# Redesigning a minibinder for an Arenicella PqqD family protein

The target is a PqqD family protein from Arenicella.

Target sequence: MDTSKRYQQAPDCLLEDMDGDLLLYNPATATTLQLNGPSAIIWQLLNEQHSVAEIIAALQEAYPDQAAQIETDVLQAVSDFVAQSVIEVVPPEAVTSG

Starting binder: SRYREYRRYFRRVYRQLKNLGLEDELQEFLTALGQFLAYRRRAEEEGEEDEYDEELEELYEELMELMEELEEIIEEAEEQQ

Here is the predicted structure of the unmutated complex.
Amino acid sequence: MDTSKRYQQAPDCLLEDMDGDLLLYNPATATTLQLNGPSAIIWQLLNEQHSVAEIIAALQEAYPDQAAQIETDVLQAVSDFVAQSVIEVVPPEAVTSG
Amino acid sequence: SRYREYRRYFRRVYRQLKNLGLEDELQEFLTALGQFLAYRRRAEEEGEEDEYDEELEELYEELMELMEELEEIIEEAEEQQ
């Protein structure tokens, strides 16, 4: 995976709390995922502000004792989110028209 | 709303399907629930409460029928555990 890329949440996704996990539903594709707490945090951070590598680094800085697990979890979550069409890649430099 | 009245029931079924590893059934349940919730949210945002009541009722009834089927599947899976 190219961790230098930035992603953003797909539009109009719905989040519903299910006993401490989150239901993530994308009505455009009829896609559903159940997200546990860590996965929900990762999904919320995929808001075009940071690359995957930056998200990994920030989380590893906050939780250094779990650094290897964090890298694994973020990479797996991004891969799953892309496969399920709940995040989209952001092109380098936003479109000039805005 | 009816979802708020049955939310505890939906969460219990969610947990049972997840704990039993019934992934296809879990996906089916979450999709049906998501469809209902998304339609409800759209109806609330558009302020068409009277016109959408029949469609929400139909979606809710379909969800409850699925829940009954899932309870049978859960019971069978628990007997094999």

All structures and binding effects described here are predicted by computation, not measured.

## The middle and end of helix 2

Design 1 makes the replacement R41F in the starting binder and is predicted to bind worse. R41 hydrogen-bonds to the backbone of target D12 and rests against target L14. The variant has no reliable bound structure, so the loss of arginine's charge and polar groups is only a possible cause. The starting binder remains the current lead.

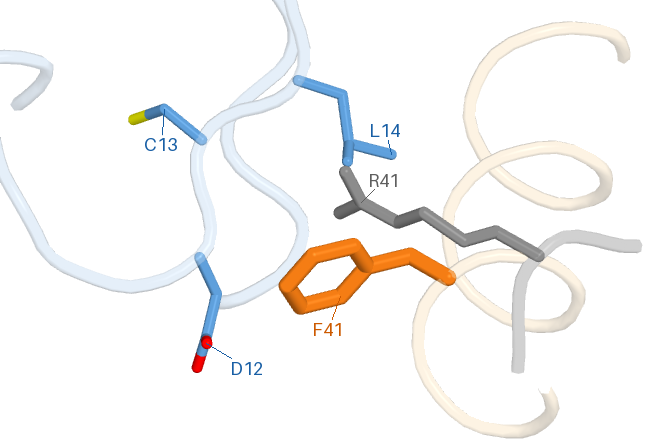
R41F near target D12, C13 and L14, with the old side chain gray, the new one orange and target residues blue. Dashes in these pictures mark polar contacts in a single prediction; only those that persist from model to model count as bonds in the text.

Design 2 pairs F29W with Q35V, a predicted loss, and neither is kept. In the current lead, F29 lies against target M18 and Q35 against target Y25. The variant cannot be placed with confidence, leaving it unclear whether the larger ring or the shorter, branched side chain is at fault.

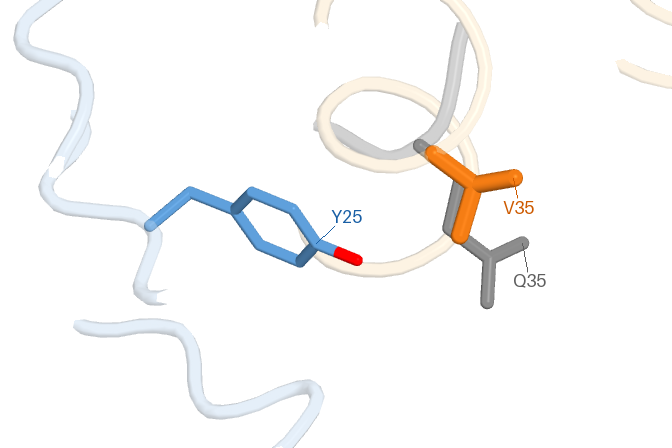
Q35V beside target Y25, with the variant overlaid on the earlier design's pose.

Design 3, with G34M and Y60F, is expected to be a stronger binder. G34 only grazes target L23 and Y25, whereas M34 packs against both and reaches target L14 and E16. The flexible, nonpolar methionine probably fills space that glycine leaves empty. Position 60, on helix 3, has no consistent target contact before or after, so G34M is the likelier cause, though it is not tested alone. Binder R11 loses its bonds to target D17, but both replacements enter the current lead.

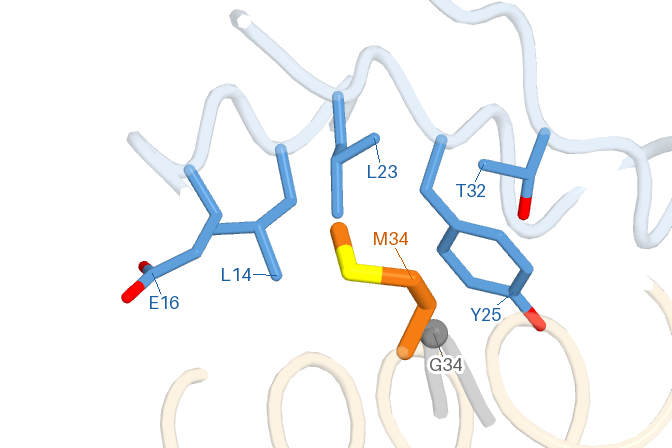
G34M among target L14, E16, L23, Y25 and T32.

Design 4 introduces L30S, a large predicted gain, and becomes the current lead. Leucine touches target L23, T32 and Q34, while serine keeps only L23. Elsewhere, binder T31 forms a hydrogen bond to target T32, and binder K18 gains a salt bridge and a backbone hydrogen bond with target D19. A smaller side chain may let both helices settle into better positions, so more packing at one residue need not improve the whole interface.

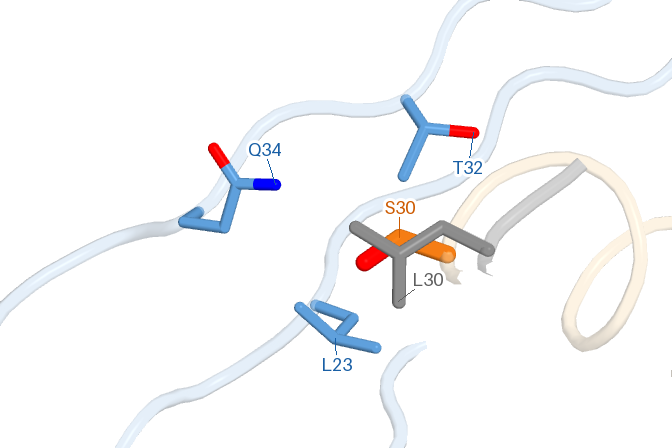
L30S with target L23, T32 and Q34.

## Helix 1 and the acidic loop

Design 5 combines Y14N and T31I and is predicted to bind much worse. Binder Y14 spreads across target M18, D19, D21 and L23 and hydrogen-bonds to D21. The smaller asparagine retains only M18 and bonds to target Q34 instead. Isoleucine at 31 lacks the hydroxyl needed to bond to target T32, and binder K18 lets go of target D19. Either replacement could be responsible, and both are dropped.

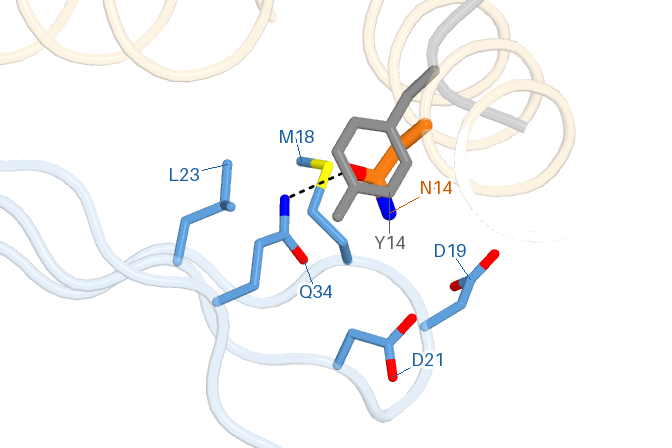
Y14N with target M18, D19, D21, L23 and Q34.

Design 6 carries K18Y, L33V and L37V, together predicted to be very harmful. Binder K18 forms salt bridges with target D19 and D21, which uncharged tyrosine cannot replace. V33 still meets target M18, while position 37 shifts from target E16 to L14. Lost charge pairing is a plausible cause, although binder R41 also loses its hydrogen bonds to the target backbone. The current lead stands.

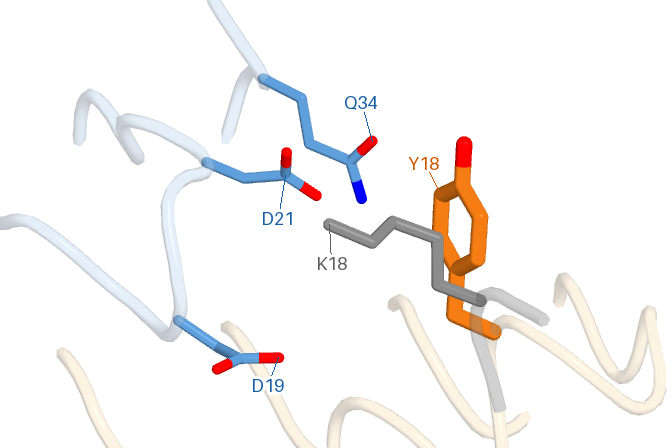
K18Y near target D19, D21 and Q34.

Design 7 makes Y14M, R15H and M34V and is expected to be a far weaker binder. It gives up the tyrosine's broad contact, the arginine that pairs with target D19, and the methionine's reach across the target's strands. No dependable complex emerges to show which matters most, and none of the three is retained.

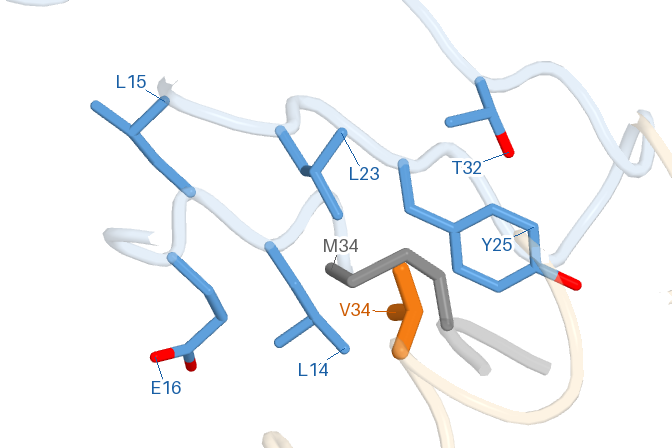
M34V with target L14, L15, E16, L23, Y25 and T32.

Design 8 tests F10L, which is predicted to be harmless. Binder F10 only brushes target M18, and leucine makes no lasting contact, suggesting that the ring contributes little. With no advantage to the replacement, the current lead keeps F10.

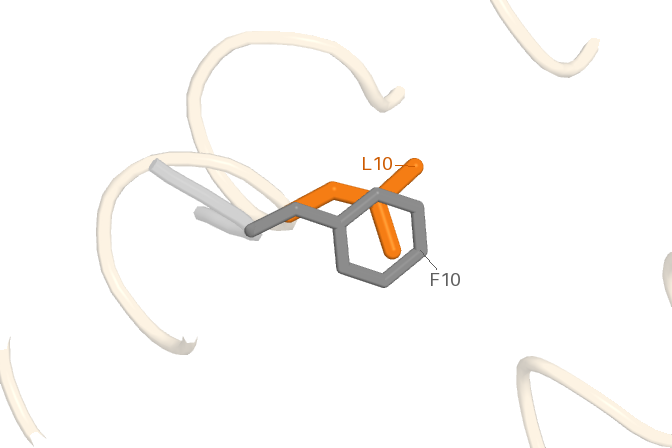
F10L, with no target residue near enough to draw.

## Across the target's strands

Design 9 brings together S30I, L33K and A38D for a large predicted loss. I30 touches target M18, L23 and T32, K33 gains a salt bridge to target E16, and position 38 moves from target Y25 to P27. However, binder K18 loses target D19, and binder Q27 loses its bond to the backbone of target T32. Bulk at 30 may undo the benefit of serine, though the new charges could also be costly beside nonpolar residues. The design is set aside.

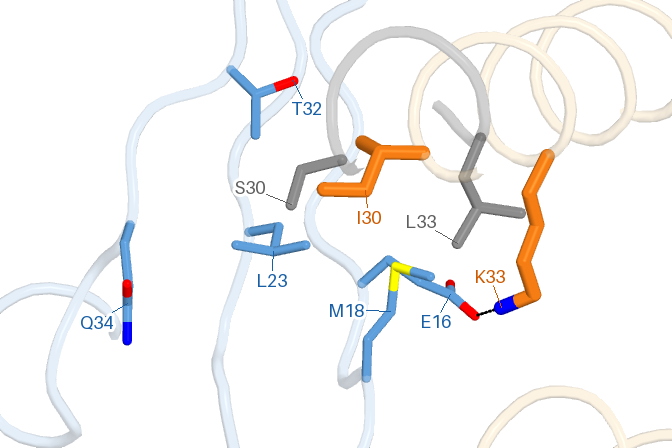
S30I and L33K with target E16, M18, L23, T32 and Q34.

Design 10 contains F10Y, T31N and A38L, a combination predicted to be helpful. Where A38 touches only target Y25, leucine covers a largely nonpolar patch of target L14, Y25 and P27. N31 keeps a hydrogen bond to target T32 and adds a bond to its backbone, as suits an amide that can both donate and accept. Y10 has no stable contact, so the other two are the likelier contributors. Although binder R41 loses its bonds to the target backbone, all three replacements pass into the current lead.

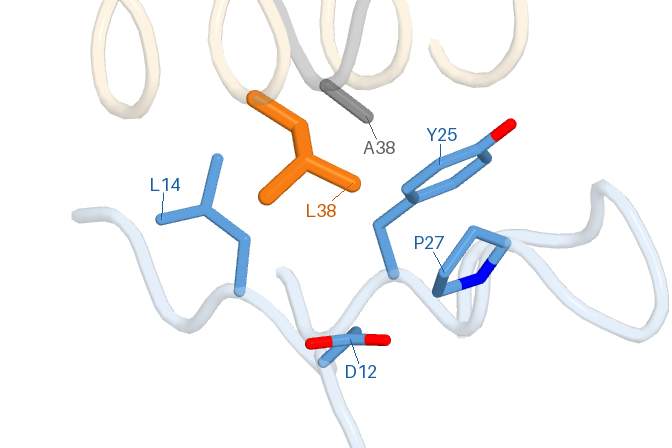
A38L with target D12, L14, Y25 and P27.

With R15L and L33P, design 11 is predicted to bind far worse. Leucine cannot preserve the salt bridge from binder R15 to target D19. Proline displaces a leucine that rests on target M18 and, lacking a backbone amide hydrogen, may distort helix 2. These are inferences, since the variant's placement is uncertain. Neither replacement is kept.

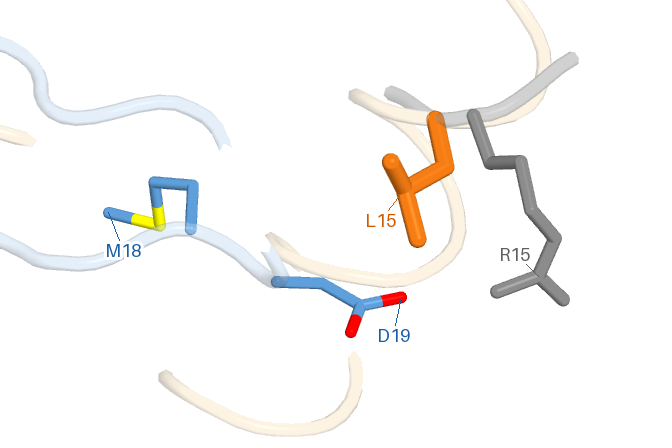
R15L beside target M18 and D19.

Design 12 tries N31R and R41P, and the predicted loss is large. In the current lead, N31 hydrogen-bonds to target T32 and R41 now pairs with target E16. Arginine may be too long for the first site, while proline removes the charge at the second and could disrupt the helix. No trustworthy bound structure is available to check this, and the current lead is unchanged.

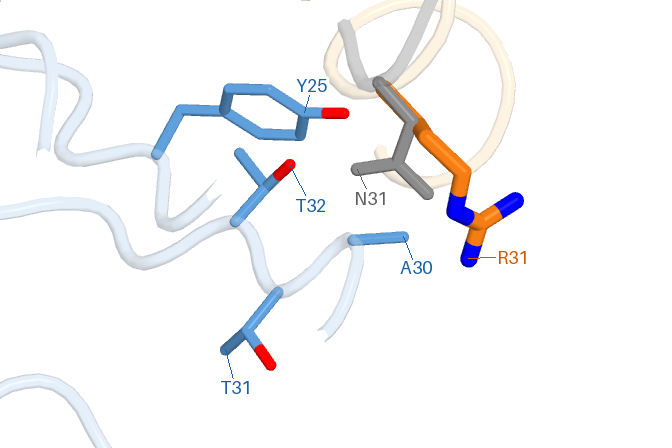
N31R near target Y25, A30, T31 and T32.

## The rim and neighboring positions

Design 13 makes Q27M, which is predicted to be neutral. Binder Q27 hydrogen-bonds to the backbone of target T32, a residue that methionine merely skims. Binder N31 meanwhile gains a bond to the backbone of target A30, perhaps compensating. Q27 stays in the current lead.

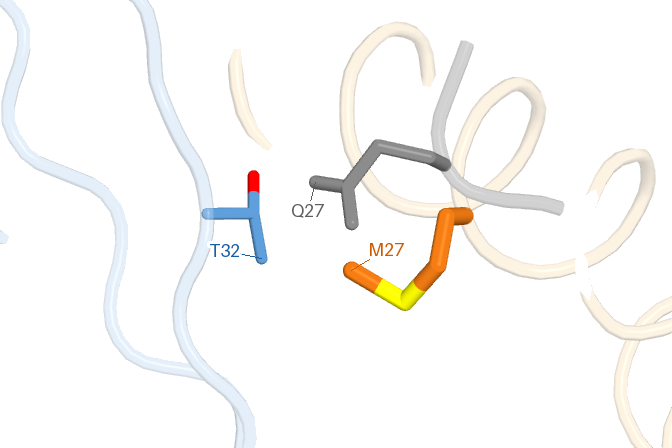
Q27M beside target T32.

Design 14, carrying Q27D, L33N and L38Q, is expected to be a weaker binder. D27 loses contact with target T32, and N33 hardly reaches target M18. Q38 preserves the leucine's contacts and adds a hydrogen bond to the backbone of target D12, but binder N31 loses its backbone bond with target T32. The losses apparently outweigh the additions, and the design is not adopted.

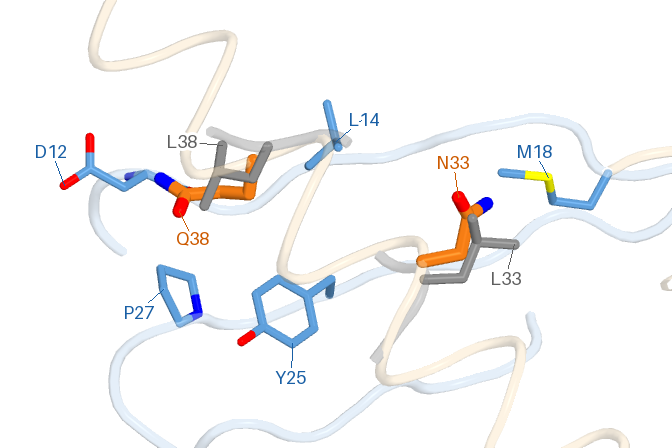
L38Q and L33N with target D12, L14, M18, Y25 and P27.

In design 15, Q27F, L33K and Q35M are together predicted to be very harmful. F27 finds no steady partner, and M35 largely loses the glutamine's contact with target Y25. K33 still lies on target M18, placing a charge without a salt bridge against a nonpolar side chain. Binder L38 also loses target L14, so helix 2 may fit less well along its length. All three are discarded.

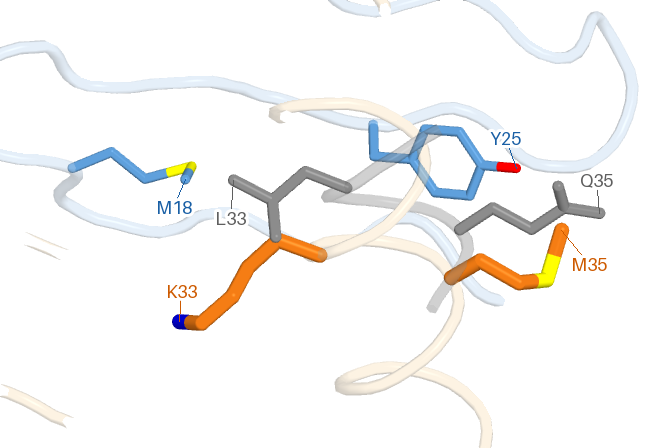
L33K and Q35M with target M18 and Y25.

Design 16 pairs R11K with Q16E and is predicted to bind about as well as the current lead. K11 packs against target M18, which R11 only brushes, and position 16 has no regular contact either way. Binder R15 loses its salt bridge to target D19, possibly offsetting the added packing. Neither replacement is carried forward.

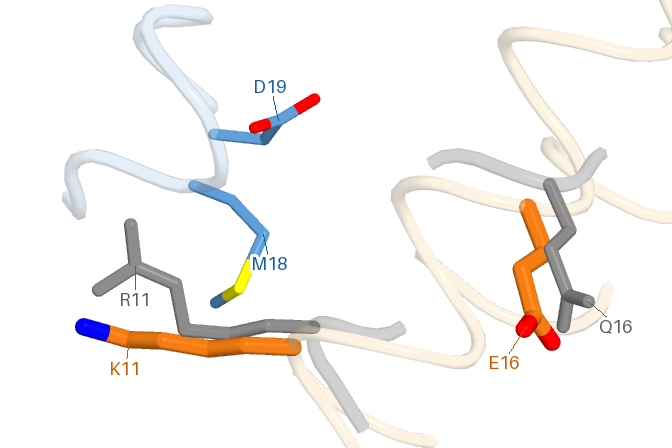
R11K and Q16E with target M18 and D19.

## The whole interface

The best overall is design 10, expected to be a much stronger binder than the start, with a confidently predicted interface. It carries F10Y, L30S, T31N, G34M, A38L and Y60F.

Final binder: SRYREYRRYYRRVYRQLKNLGLEDELQEFSNALMQFLLYRRRAEEEGEEDEYDEELEELFEELMELMEELEEIIEEAEEQQ

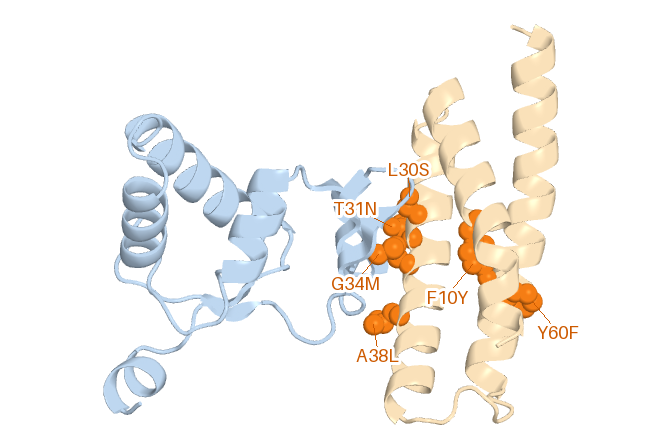
The final complex, with the target pale blue, the binder pale orange and side chains that differ from the start as orange spheres.

On helix 1, the predictions favor an aromatic, hydrogen-bonding Y14 over target M18, D21 and L23, with positive R15 and K18 facing the acidic patch of target D19 and D21. On helix 2, they favor nonpolar side chains with enough reach to cover the strands: L33 on target M18, M34 across target L14, L23 and Y25, and L38 extending to target P27. Polar residues flank this core, with N31 bonding to target T32, Q35 resting on target Y25, and R41 and R42 pairing with target E16 and D12, respectively.

The clearest single preference is for small serine over leucine at binder position 30, since most others are inferred from combined replacements. Positions 10, 11, 16 and 27 tolerate some change. The predictions argue against bulk at 30, polar or charged residues at 33, proline in helix 2, and giving up the binder's Y14, K18 or R41.